# Mutating a nanobody against a Clostridium DUF2004 protein

Our target is a DUF2004 domain-containing protein from Clostridium.

Target sequence: MNKSGIIKFLNENELSDIQEIEYKEGLVLRFFYDFDDVELDGAKAYSNEESDYEEESAEWYSEFFLPYLNDTAIDNVTDIVDELNEEFGVETQFISYDIDSSNYSYNEFVAVFFEGDKKIDIDDVMDELGL

Starting nanobody, numbered sequentially along the chain: DVQLVESGGGLVNPGGSLRLSCAASGRTLSDYVVGWFRQAPGKEREFVVAIERRIILIDAVSLEGRFTISRDNAKNTVYLQINSLRPEDTAVYYCASGPSQPFERSSDEESFDYWGQGTLVTVSS

Every structure and every change in binding here is a computer prediction, not a measurement.

## 1. I56L and E104M

We start with a pair of mutations, I56L in CDR2 and E104M in CDR3. Ile56 rests against the target's Glu20 and shares a backbone hydrogen bond with it, while Glu104 uses its backbone to bond to the target's Gln19 and Arg30.

This variant is predicted to bind worse than the starting design. It cannot be placed reliably on the target, so we have no contacts to tell us which mutation is responsible.

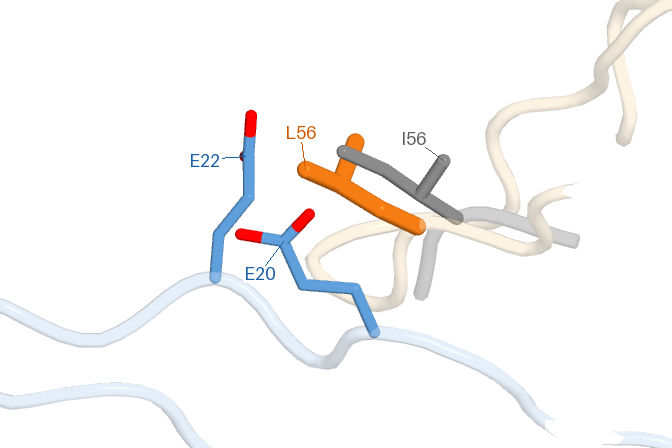
I56L is overlaid on the earlier pose near Glu20 and Glu22, with the old side chain gray, the new one orange and target residues blue. In every panel, a dashed line is a polar contact in that particular model; the text goes by what most predictions agree on, which may be fewer bonds.

## 2. E52D and R54I

Next come E52D and R54I, both in CDR2. Glu52 has no lasting contact with the target. Arg54 lies against the target's Ile21, Glu22 and Leu129, and bonds to Glu22 backbone to backbone.

The pair is predicted to bind far better and becomes the current lead. Ile54 keeps the backbone bond and the contacts with Ile21 and Leu129, while Asp52 stays off the interface. Elsewhere, Arg105 gives up a hydrogen bond to the target's Ser16. Isoleucine plausibly suits those hydrophobic neighbors better than arginine, though the two mutations aren't separated here.

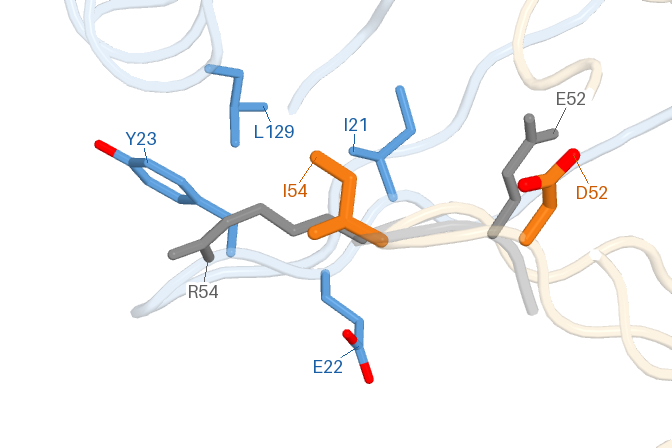
R54I and E52D are shown with the target's Ile21, Glu22, Tyr23 and Leu129.

## 3. E104A

Now we try E104A alone. Remember, Glu104 reaches the target's Gln19 and Arg30 through its backbone.

The variant is predicted to bind better, so we carry it forward. Alanine preserves that bonding, and the nanobody's Leu63 now meets the target's Asn11. The glutamate side chain seems dispensable, and removing its negative charge may help against this acidic target.

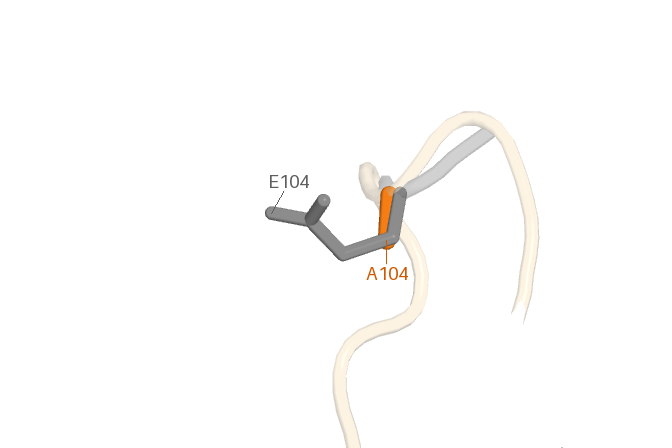
E104A is shown with no target residue close enough to draw.

## 4. I56V and R105K

Here I56V trims the side chain beside the target's Glu20, and R105K swaps one positive residue for another. In CDR3, Arg105 forms salt bridges with the target's Asp17 and Asp34, leans on Asp17 and Phe32, and bonds through its backbone to Gln19.

Predicted binding is worse than for the current lead. Val56 keeps its backbone bond but loses the packing against Glu20. Lys105 retains arginine's contacts and adds the target's Ser16 and Tyr106, while the nanobody's Ile58 engages the target's Ile7 and Ile18. The lost packing may matter, but notice that added contacts don't guarantee improvement.

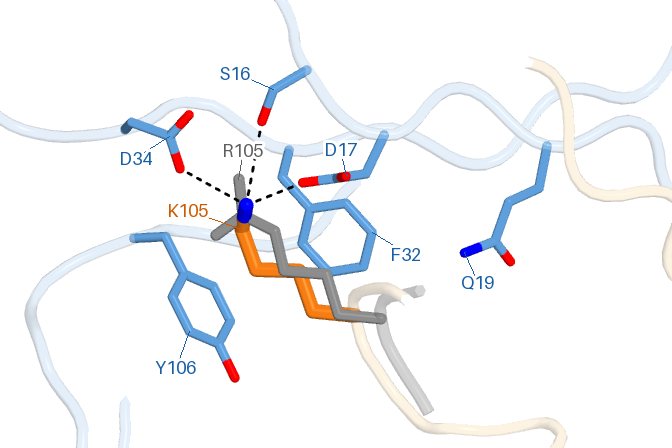
R105K is shown among the target's Ser16, Asp17, Gln19, Phe32, Asp34 and Tyr106.

## 5. I55L and F103L

What about leucine in both loops, with I55L and F103L? Ile55 sits against the target's Gln19, and the backbone of Phe103 bonds to the target's Arg30.

This one is predicted to bind far worse. The nanobody repositions, Leu55 loses steady contact, and Leu103 bonds to the target's Asp17 instead. Ala104 and Arg105 both let go of the target's Gln19. Either change in shape could have unsettled the fit.

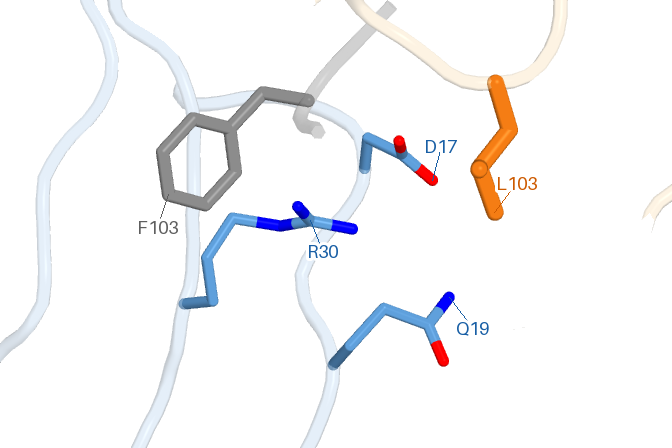
F103L is shown near the target's Asp17, Gln19 and Arg30, with the old binder overlaid on the new pose.

## 6. I56N

With I56N, a polar amide replaces the isoleucine that lies along the target's Glu20 and pairs with its backbone.

We get far worse predicted binding, with no dependable placement. Isoleucine favors an extended backbone much more than asparagine does, so its shape and hydrophobic bulk may both support pairing with this target strand.

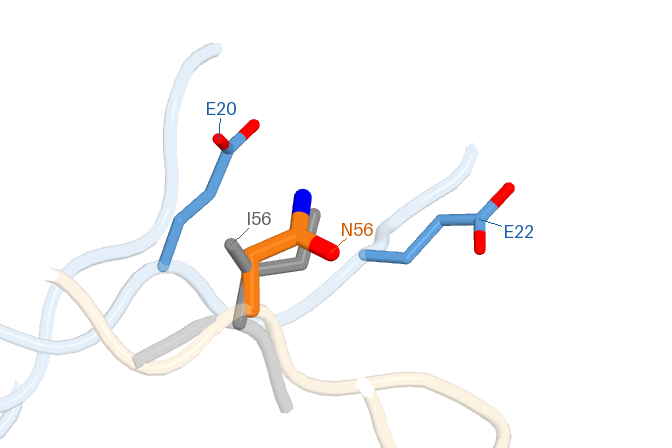
I56N is shown beside the target's Glu20 and Glu22.

## 7. I54R and A104G

Now I54R restores arginine, and A104G removes a methyl group. Ile54 touches the target's Ile21 and bonds to the backbone of Glu22, while Ala104 bonds to the target's Gln19 and Arg30.

The variant is predicted to bind far worse, and its position is uncertain. Arginine was compatible with a defined complex at the start, so glycine may contribute by loosening CDR3.

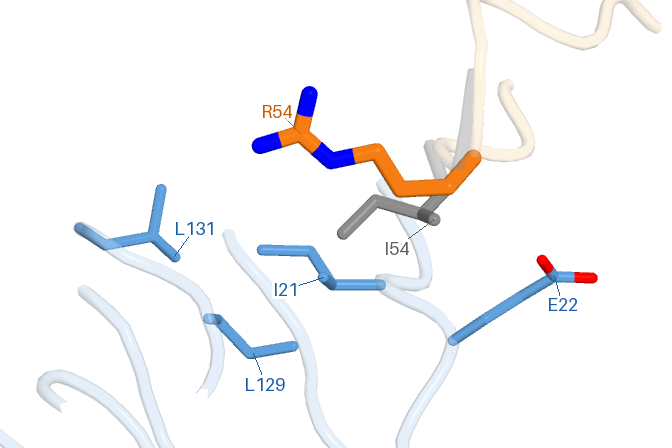
I54R is overlaid on the earlier pose near the target's Ile21, Glu22, Leu129 and Leu131.

## 8. R105L

R105L puts a hydrophobic side chain where arginine bridges the target's Asp17 and Asp34 and touches Phe32.

Far worse binding is predicted. Leu105 makes no persistent contact, and neighboring Ala104 loses its bond to the target's Gln19. Ile54 gains packing against the target's Glu22, but that apparently can't replace the salt bridges.

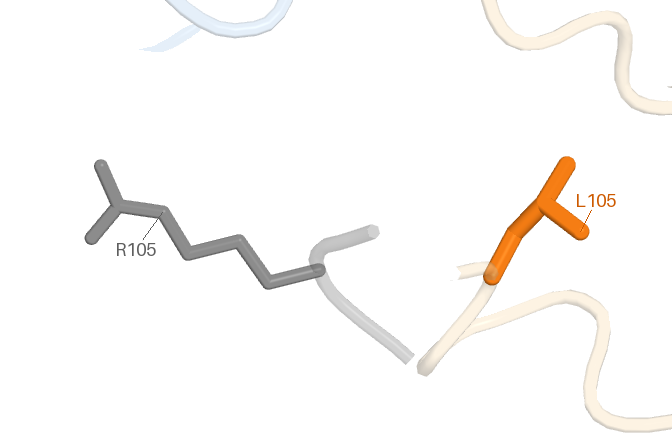
R105L is shown with the old binder overlaid on the new pose and no target residue close enough to draw.

## 9. F103W and R105E

F103W enlarges the aromatic residue whose backbone bonds to the target's Arg30. Alongside it, R105E reverses the charge facing the target's Asp17 and Asp34.

Together they are predicted to bind far worse, and no trustworthy arrangement emerges. Repulsion between glutamate and the aspartates is a likely cause, and we can't judge tryptophan separately.

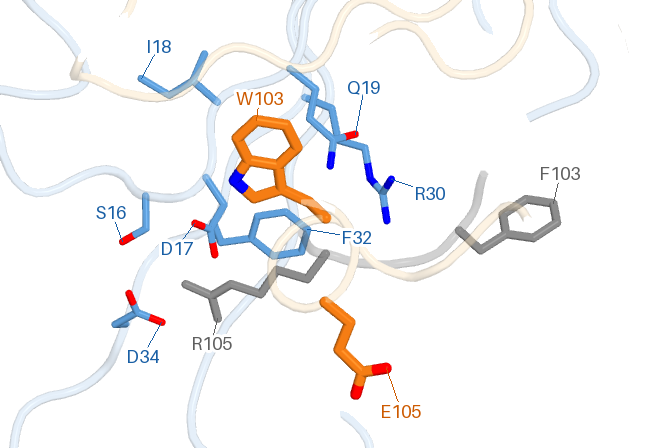
R105E and F103W are overlaid on the earlier pose near target residues including Asp17, Arg30, Phe32 and Asp34.

## 10. I58V

Back in CDR2, I58V shortens a side chain that only grazes the target's Ile7, Ile18 and Glu20.

Predicted binding gets worse. Valine brushes just Ile18, and the nanobody's Leu63 loses the target's Asn11. The extra reach of isoleucine may help seat this edge of the interface.

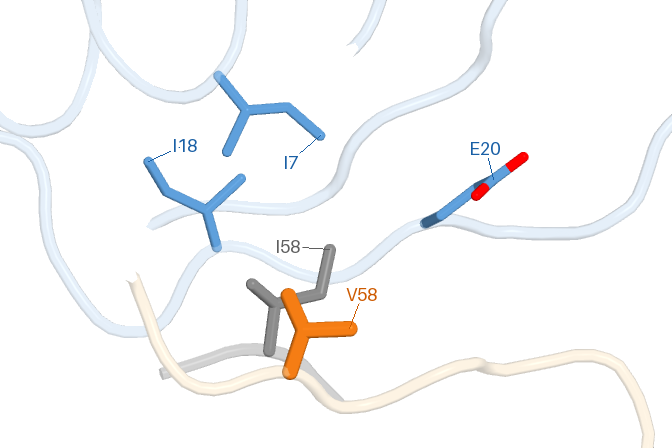
I58V is shown near the target's Ile7, Ile18 and Glu20.

## 11. F103Q and R105K

This variant combines F103Q with R105K. Phe103 bonds to the target's Arg30, and Arg105 holds the target's Asp17, Asp34, Phe32 and Gln19.

It is predicted to bind far worse. Gln103 has no stable contact. Lys105 keeps the salt bridges and packing, even adding the target's Tyr106, but loses the backbone bond to Gln19. Positive charge alone doesn't seem enough to hold the loop in place.

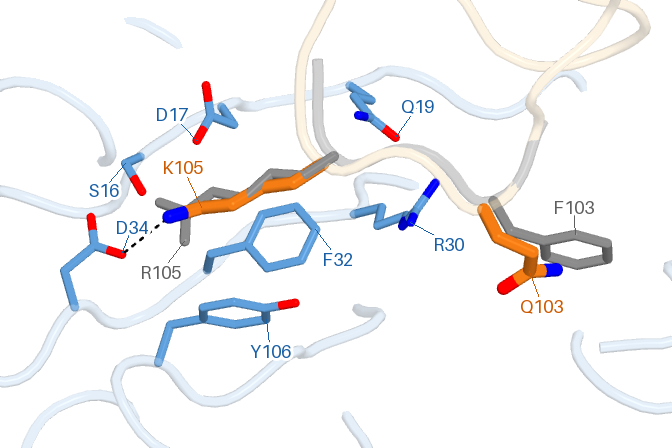
R105K and F103Q are shown with target residues including Asp17, Gln19, Arg30, Asp34 and Tyr106.

## 12. R105Q

With R105Q, the side chain that pairs with the target's Asp17 and Asp34 stays polar but becomes neutral.

The prediction is far worse binding, without a credible docked position. Glutamine can form hydrogen bonds but not salt bridges, so this result, like leucine's, suggests that the charge matters.

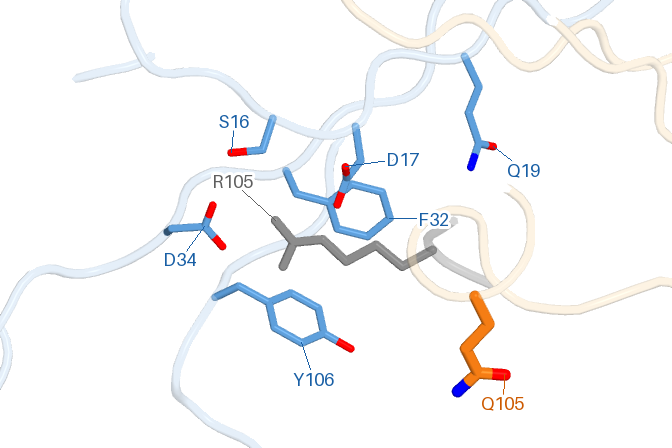
R105Q is overlaid on the earlier pose near target residues including Asp17, Phe32 and Asp34.

## 13. I54V and F103L

I54V and F103L each shrink a hydrophobic residue. Ile54 contacts the target's Ile21 and Glu22, and Phe103 bonds to the target's Arg30.

This pair is predicted to bind far worse. The backbone bonds survive at both positions, but Val54 no longer nestles against Ile21, and Leu63 parts from the target's Asn11. Side-chain fit appears to count even where backbone bonding is intact.

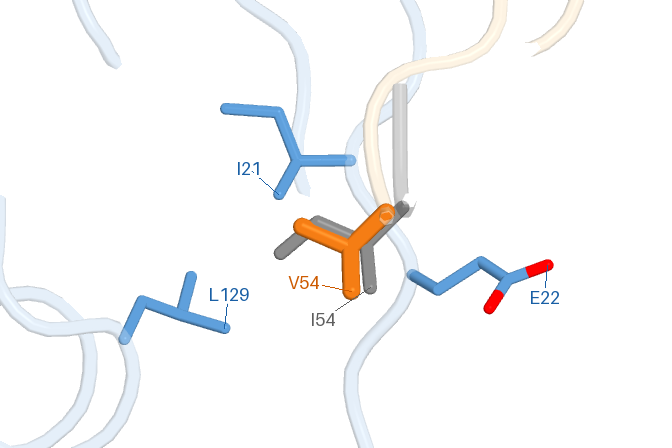
I54V is shown with the target's Ile21, Glu22 and Leu129.

## 14. R53W and F103Q

Consider R53W together with F103Q. In CDR2, Arg53 just skims the target's Glu22, while Phe103 has its backbone bond to the target's Arg30.

Binding is predicted to be far worse. The nanobody settles differently, with Trp53 against the target's Leu131 and Gln103 among the target's Tyr97, Tyr106, Asn107 and Glu108. Ile56 loses its packing against the target's Glu20, and Pro102 its bond to Arg30. The new contacts seem a poor trade for the original fit.

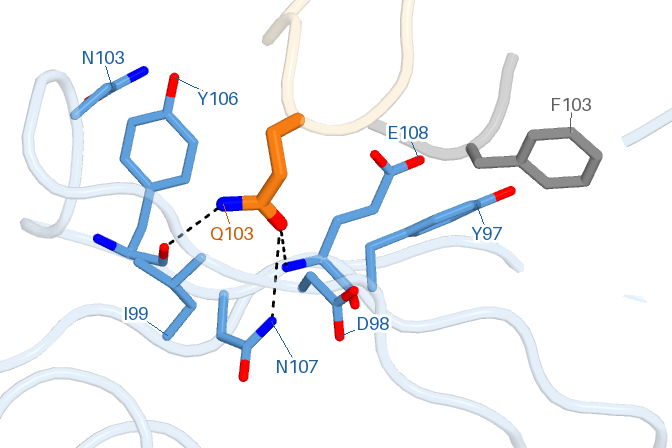
F103Q is shown near target residues including Tyr97, Tyr106, Asn107 and Glu108, with the old binder overlaid on the new pose.

## 15. F103I

F103I, on its own, puts a branched side chain on the residue that bonds to the target's Arg30.

It is predicted to bind far worse. The binding geometry changes, and Ile103 now bonds to the target's Asp17 and lies against Asp17 and Gln19. Hydrophobicity alone seems insufficient, and phenylalanine's particular shape may help position CDR3.

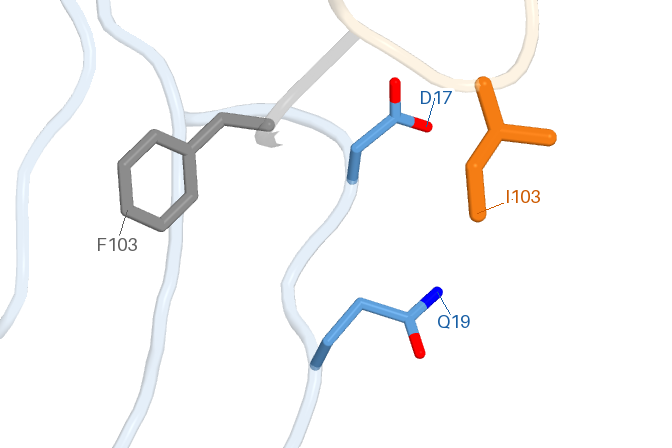
F103I is shown beside the target's Asp17 and Gln19, with the old binder overlaid on the new pose.

## 16. S106F

S106F adds a large ring in CDR3, where the nanobody's Ser106 lightly touches the target's Asp17 and Gln19.

Here predicted binding is far worse. Phe106 only brushes the target's Arg30, and the nanobody moves. Ile54 loses the target's Ile21 and Glu22, Ile55 trades Gln19 for Leu131, and Ala60 picks up Ile7 and Ile18. The ring may be too bulky for the original arrangement.

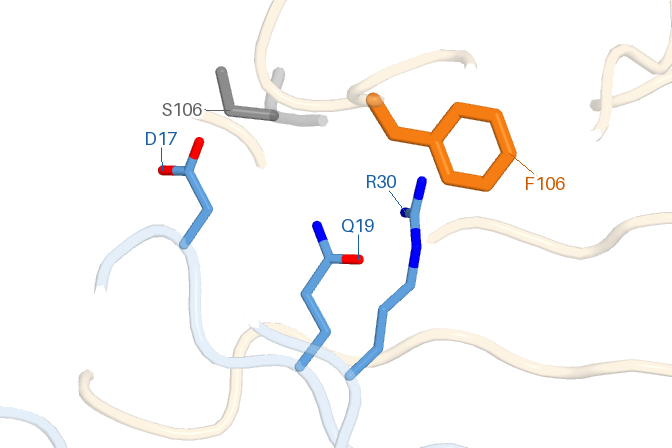
S106F is shown near the target's Asp17, Gln19 and Arg30.

## 17. L57Y and S107V

Now take L57Y in CDR2 and S107V in CDR3. Leu57 makes only glancing contact with the target's Gln19, and Ser107 has no regular partner on the target.

The variant is predicted to bind better and becomes the current lead. Tyr57 rests against Gln19, and Ile54 firms up its contact with the target's Leu129, although Pro102 and Ala104 lose backbone bonds to the target's Arg30 and Gln19, respectively. Val107 stays off the interface. Tyrosine's broad ring may cover Gln19 better, but valine could contribute indirectly.

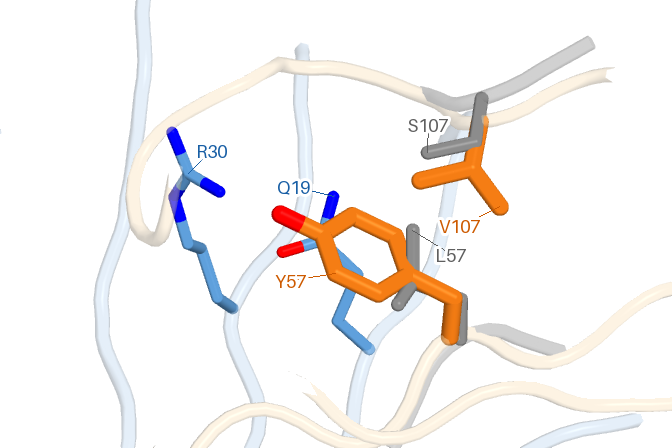
L57Y and S107V are shown with the target's Gln19 and Arg30.

## What this target wants from a binder

That last variant is our best overall, carrying E52D, R54I, L57Y, E104A and S107V. It is predicted to bind far better than the starting nanobody, with a confidently modelled interface.

Final sequence: DVQLVESGGGLVNPGGSLRLSCAASGRTLSDYVVGWFRQAPGKEREFVVAIDRIIIYIDAVSLEGRFTISRDNAKNTVYLQINSLRPEDTAVYYCASGPSQPFARSVDEESFDYWGQGTLVTVSS

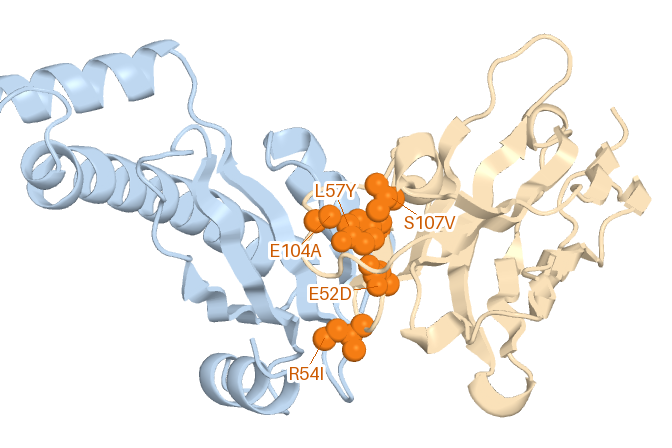
The final complex shows the target in pale blue, the binder in pale orange and the mutated side chains as orange spheres.

So what do the predictions favor? In CDR2, they favor backbone pairing with the target's Glu20 and Glu22, supported by isoleucines at 54, 55 and 56. Ile54 meets the target's hydrophobic Ile21 and Leu129, Tyr57 covers Gln19, and isoleucine is preferred to valine at 58. The nanobody's framework Arg71 adds a salt bridge to the target's Glu22.

In CDR3, they favor arginine at 105, facing the target's Asp17, Asp34 and Phe32. They also favor phenylalanine at 103, beside the target's Leu131, and a small alanine at 104, both bonding through their backbones to the target's Arg30.

They argue against removing the positive charge at nanobody position 105, replacing Phe103, putting asparagine at 56 or adding a bulky ring at 106. And they favor preserving the fit of both loops, since every variant that moved the nanobody to new contacts is predicted to bind far worse.